# Tuning a nanobody against an Acidobacteriota transcription regulator

The target is a putative transcription regulator with an HTH domain, from Acidobacteriota.

Target sequence: MEKMAVKAINKAAYGRLLLRTLPCLIETEEENGRVVAFLEKLDTRGDLTAEEEKLAELLTLLVRQFEDTHYQLGEASPVEALRAFMEFRSLRQRDLIPVFGASSVVSDVLNGKRSISKTHARKLAEFFHASISHFI

Starting nanobody, numbered sequentially along the chain: QVKLQQSGGGLVQPGGSLRLSCAASESISSARLAGWYRQAPGNQRELVATIRDDGETRYADSVKGRFTISRDNAKNTVYLQMNNLEPGDTAVYYCNLVASGRGQPLYFYWGQGTQVTVSS

Every structure and outcome here is a computed prediction, and none rests on a binding measurement.

1. Binder L33 in CDR1 rests on target A84, E87 and F88, and binder L106 in CDR3 on target F85 and F88. What do L33->F and L106->P do? The pair is predicted to be harmful, and the start remains the working design. No reliable binding geometry emerges. Proline may distort CDR3, but either mutation could be responsible.

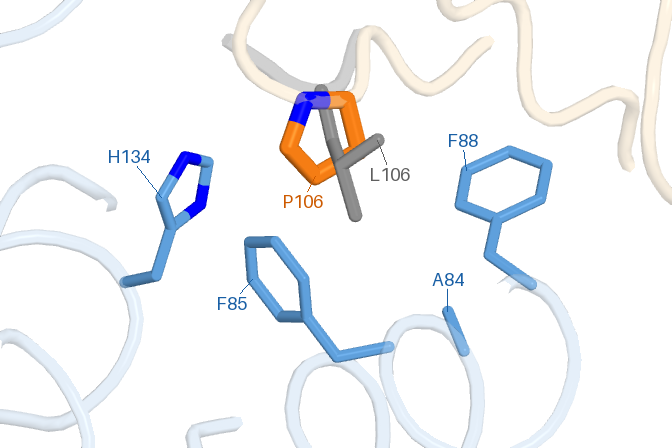
L106->P beside target A84, F85, F88 and H134, with the old side chain gray, the new one orange and target residues blue. Here and below, any dashes link polar atoms that lie close in one sampled model; the description keeps to bonds found in a majority of the models.

2. Binder F108 lies against target A76, A81 and A84. How does F108->L fare with L33->Y, beside target E87 and F88? This round is predicted to be harmful and is dropped. The nanobody's placement becomes uncertain, so contacts cannot explain the result.

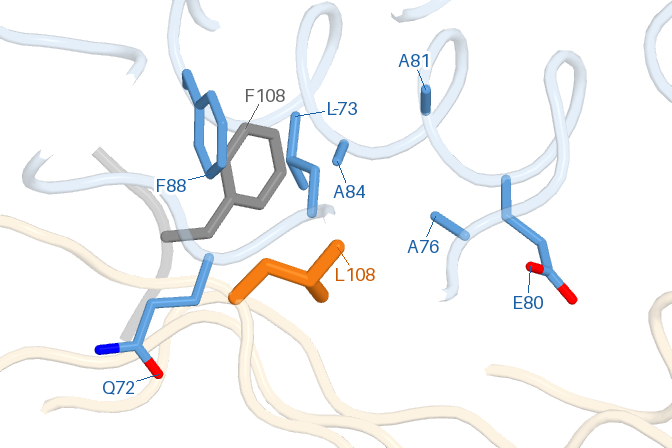
F108->L with target A76, E80, A81 and A84.

3. Binder R52 in CDR2 hydrogen-bonds to target S90 and the E87 backbone, near the patch that binder L33 covers. What follows from R52->K and L33->T? A harmful effect is predicted, without a dependable pose, and neither stays. Both side chains are smaller and may reach the target less well.

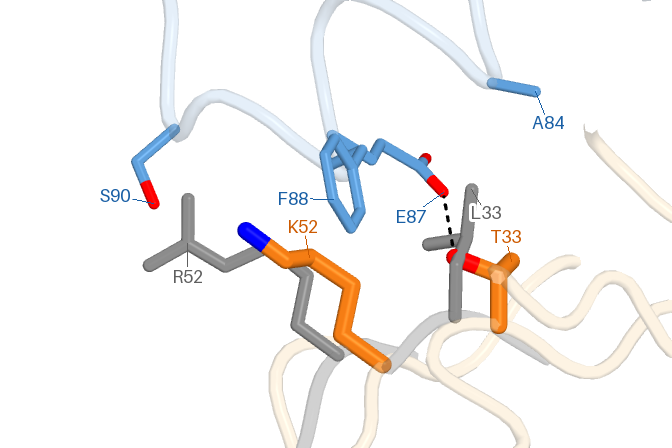
R52->K and L33->T with target A84, E87, F88 and S90.

4. In CDR3, Q104 hydrogen-bonds to target R89, and P105 grazes target H134. What about Q104->E with P105->R? Together they are predicted to be helpful, and both enter the working design. Binder E104 forms a salt bridge with target R89 and touches H129 and A130. Binder R105 bridges to target E67 and leans on V36. The two new charge pairs probably outweigh a hydrogen bond lost by binder R45, though their shares are unknown.

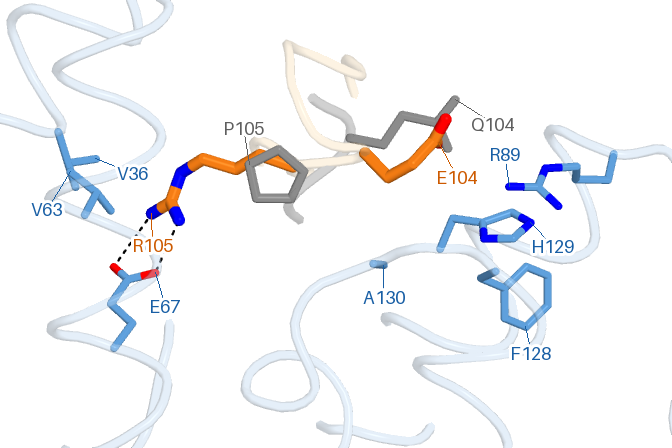
Q104->E and P105->R with target V36, E67, R89, H129 and A130.

5. Binder R102 pairs with target D43, while binder L106 now meets target A81, F85, F88 and H134. What happens with R102->P and L106->I? The combination is predicted to be very harmful and is discarded, with no credible pose. Proline and the β-branched isoleucine both restrict the backbone, which this loop may not tolerate.

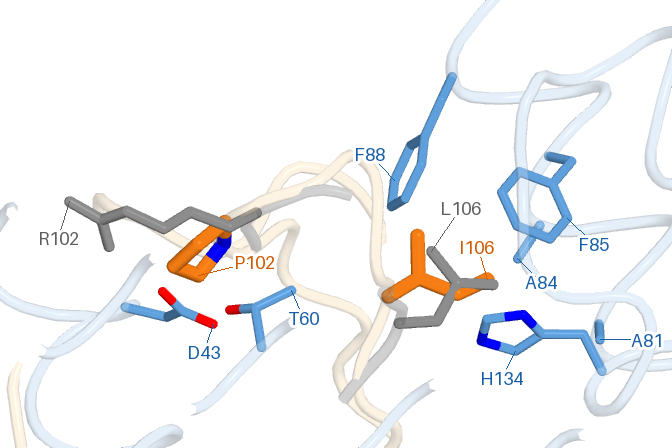
L106->I and R102->P with target D43, T60, F85, F88 and H134.

6. Binder R32 touches target F88, binder R58 and E104 pair with target E87 and R89, and binder F108 covers the target's alanine patch. What is the effect of R32->K, R58->V, E104->D and F108->G? The prediction is strongly harmful, so all are dropped. No trustworthy complex forms, perhaps because one salt bridge is removed, another's side chain is shortened and a hydrophobic ring disappears.

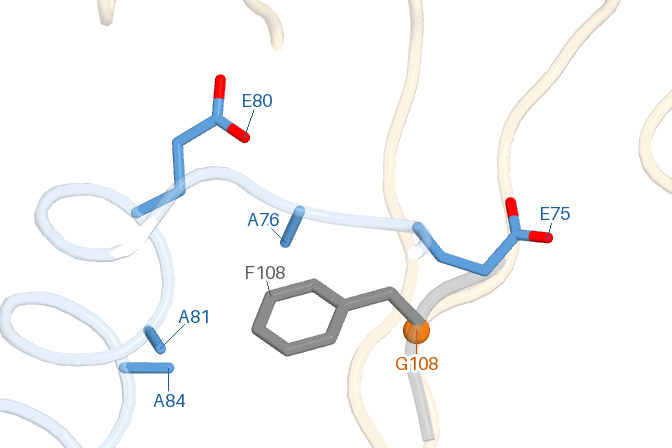
F108->G with target A76, E80, A81 and A84.

7. Binder R32, L33 and R52 engage the target around E87 and F88, and binder R105 pairs with target E67. How do R32->N, L33->K, R52->H and R105->L fare? They are predicted to be very harmful and are left behind. The pose is unresolved; losing the E67 charge pair is one of several possible causes.

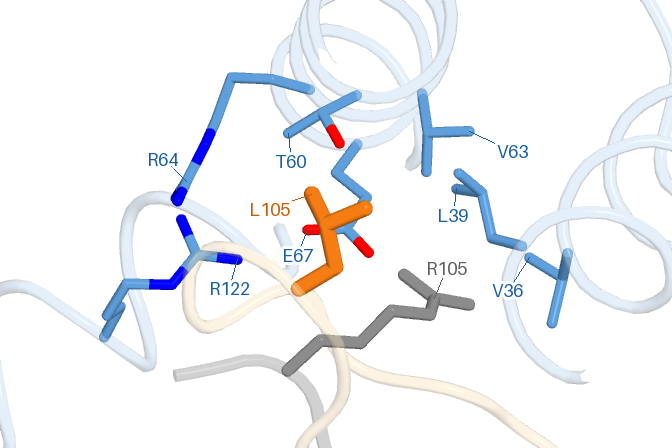
R105->L with target V36, V63, R64 and E67.

8. Binder R58, R102 and E104 bridge to target E87, D43 and R89 respectively, and binder L106 sits on target F85 and F88. What comes of R58->K, R102->H, E104->F and L106->M? This set is predicted to be severely harmful, and none is kept. With no convincing pose, one can only suspect that disturbing three salt bridges at once costs too much.

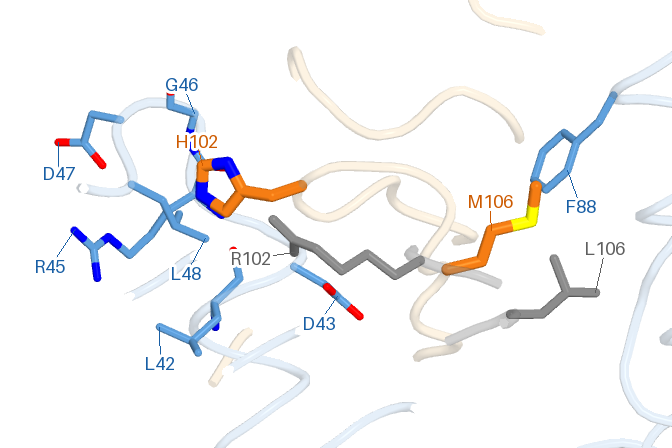
R102->H and L106->M with target L42, D43 and F88.

9. Binder R52 still hydrogen-bonds to target S90 and the E87 backbone. What does R52->H do alone? It is predicted to be harmful, so arginine stays. Histidine only brushes target E87 and F88 and makes neither bond, probably because it lacks arginine's reach.

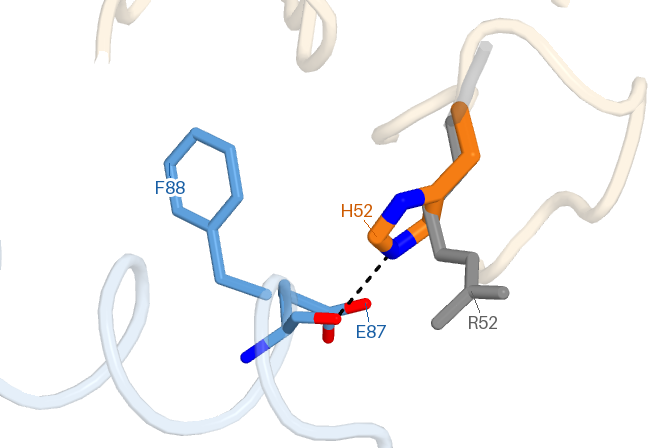
R52->H with target E87 and F88.

10. Binder R102 contacts target D43 and A56, and binder Y109 hydrogen-bonds to target E40. What do R102->Y and Y109->M bring? They are predicted to be very helpful, and the working design takes both. Binder Y102 nestles among target V36, L39, E40 and T60, hydrogen-bonds to D43 and makes backbone hydrogen bonds with R64 and E67. Binder M109 settles on target Y71, and framework V2 gains contact with target H70. Tyrosine plausibly suits this site by filling a largely nonpolar surface while still offering D43 a partner, though the credit is shared.

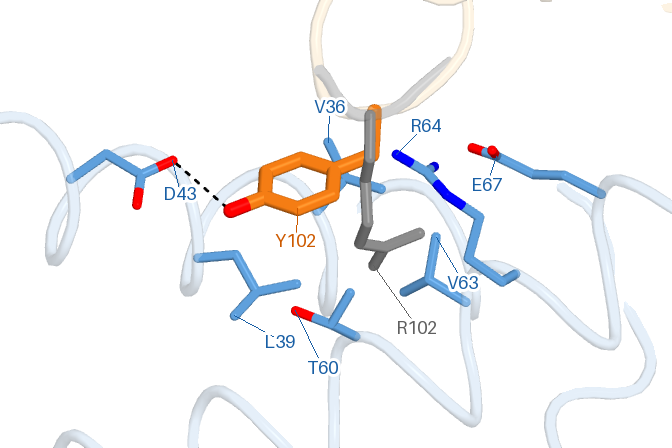
R102->Y with target V36, L39, D43, T60, R64 and E67.

11. Binder R32, L33 and V98 border target F88, and binder E104 pairs with target R89. What results from R32->F, L33->K, V98->N and E104->R? The round is predicted to be very harmful and is set aside, with no settled pose. Polar groups beside F88 and a positive charge facing R89 are both plausible causes.

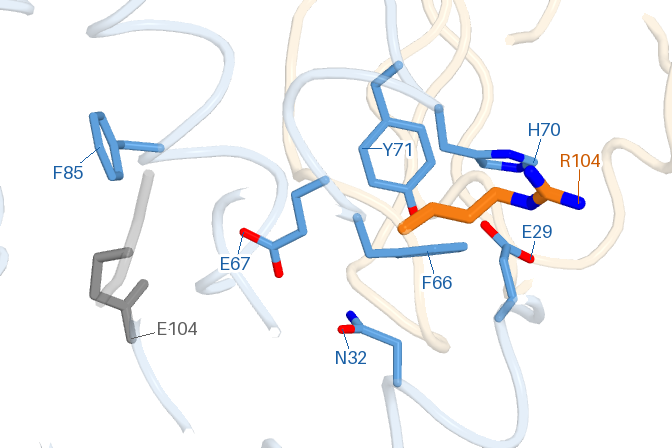
E104->R with target E29, F66, E67, H70, Y71 and F85.

12. Binder R32 only skims target F88. Binder Y107 hydrogen-bonds to target E67 and D68 and rests on Y71 and L73. How about R32->G with Y107->R? A harmful result is predicted, and the working design is unchanged. Binder R107 keeps the packing but neither hydrogen bond, and binder Y102 loses its bond to target R64. Those losses may outweigh new bonds from CDR2, although glycine could also loosen CDR1.

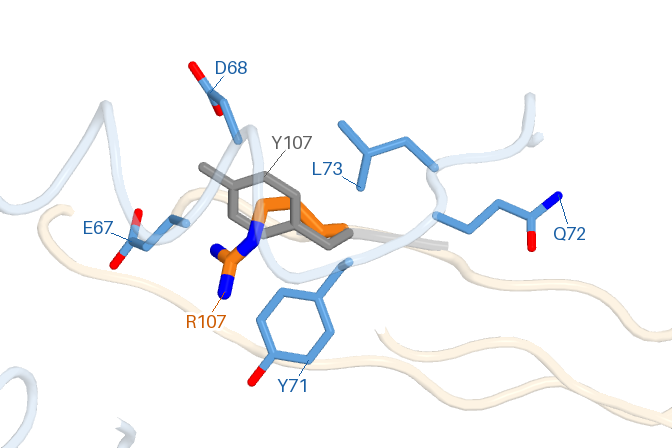
Y107->R with target E67, D68, Y71 and L73.

13. Binder F108 contacts target A76, E80, A81 and A84, and its backbone bonds to target G74. What does F108->L do alone? It is predicted to be helpful and is carried forward. Leucine sits against target A81, A84, F85 and H134, with a backbone hydrogen bond to H134. The smaller side chain seems to fit further toward F85. Round 2 included this mutation with another partner and an earlier background, so a losing combination need not condemn each member.

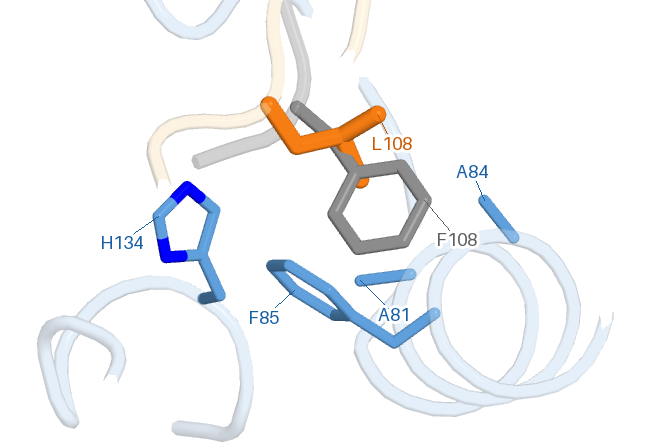
F108->L with target A81, A84, F85 and H134.

14. Binder R32, L33 and V98 all touch target F88, and the backbone of binder G103 bonds to target H129. What happens with R32->K, L33->Y, V98->I and G103->A? The four are predicted to be helpful and join the working design. Binder I98 now also reaches target F85, while the other three keep their predecessors' contacts. Binder L106 gains a backbone bond with target S131, though binder R52 loses its bonds to target E87 and S90. Snugger CDR3 packing may explain the gain, but no mutation is isolated.

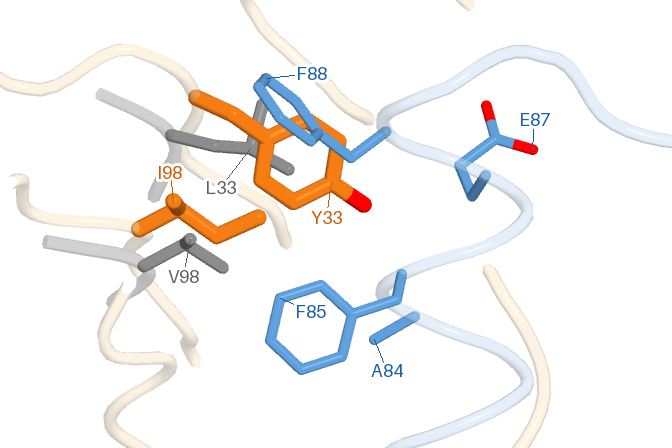
L33->Y and V98->I with target A84, F85, E87 and F88.

15. Binder M109 lies on target Y71 and L73. What if M109->Y restores the original residue? The reversal is predicted to be harmful, and methionine stays. Tyrosine keeps only target L73, and binder V2 loses its backbone bonds with target H70 and Q72. Flexible methionine apparently fits here while letting the nanobody's N-terminus lie against the target.

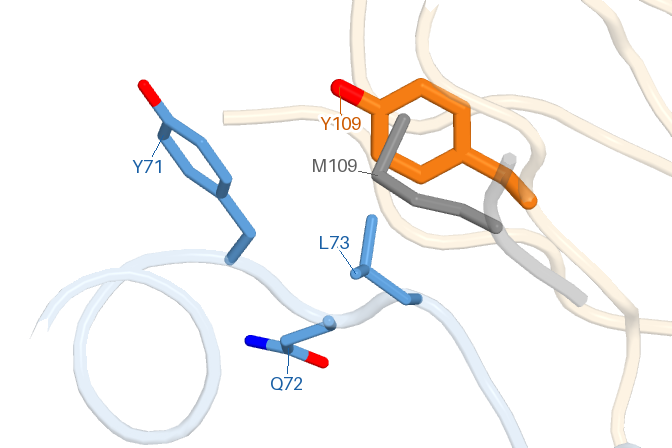
M109->Y with target Y71, Q72 and L73.

16. Binder I98 packs against target F85 and F88, and binder M109 against target Y71 and L73. What do I98->D and M109->I do? They are predicted to be very harmful and are rejected. No reliable pose remains. Burying a charge against two phenylalanines is a likely cost, though the stiffer isoleucine may contribute.

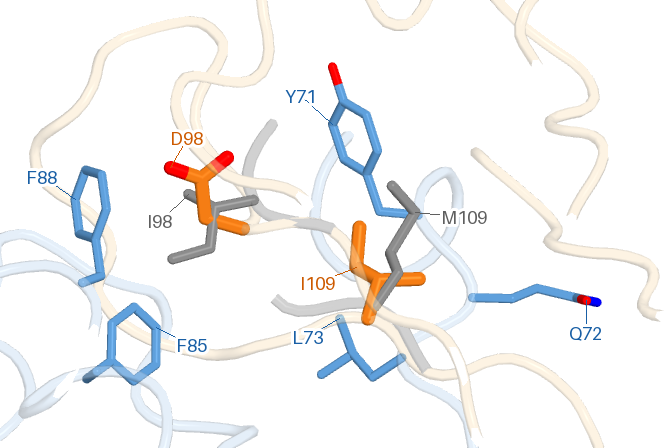
M109->I and I98->D with target Y71, L73, F85 and F88.

The best design is the one from round 14, predicted to be far better than the start and to have a well-defined interface.

Final sequence: QVKLQQSGGGLVQPGGSLRLSCAASESISSAKYAGWYRQAPGNQRELVATIRDDGETRYADSVKGRFTISRDNAKNTVYLQMNNLEPGDTAVYYCNLIASGYAERLYLMWGQGTQVTVSS

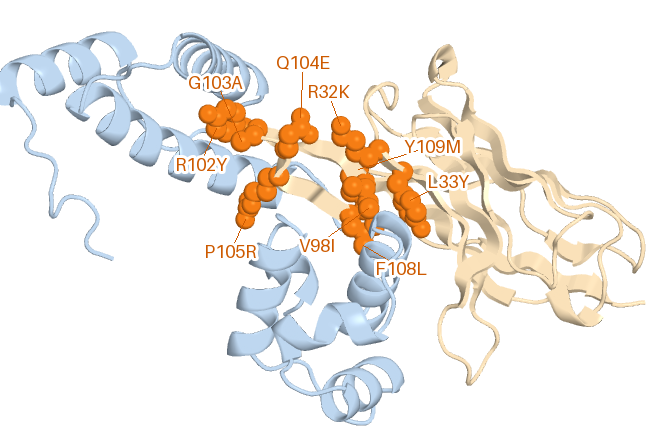
The final complex, with the target pale blue, the binder pale orange and side chains that differ from the start as orange spheres.

What does this target want from a binder? The predictions favor an interface led by CDR3, with aliphatic side chains at binder 98, 106 and 108 covering target A81, A84, F85 and F88. They favor tyrosine at binder 102, between target V36, L39 and D43, and at binder 107, beside target E67, along with methionine at binder 109 on target Y71 and L73. Around this core, the best design keeps long, basic side chains: binder R45, R58 and R105 pair with target E80, E87 and D68, and binder R52 reaches the target's F88 backbone. Binder E104 arrived in a helpful pair, but its bridge to target R89 is absent from the final model.

The predictions most directly disfavor histidine at binder 52, phenylalanine at 108 and tyrosine at 109. Proline at binder 102 or 106, polar residues at 98 and the removal of several salt bridges at once also look worth avoiding, though these were tried only in combinations.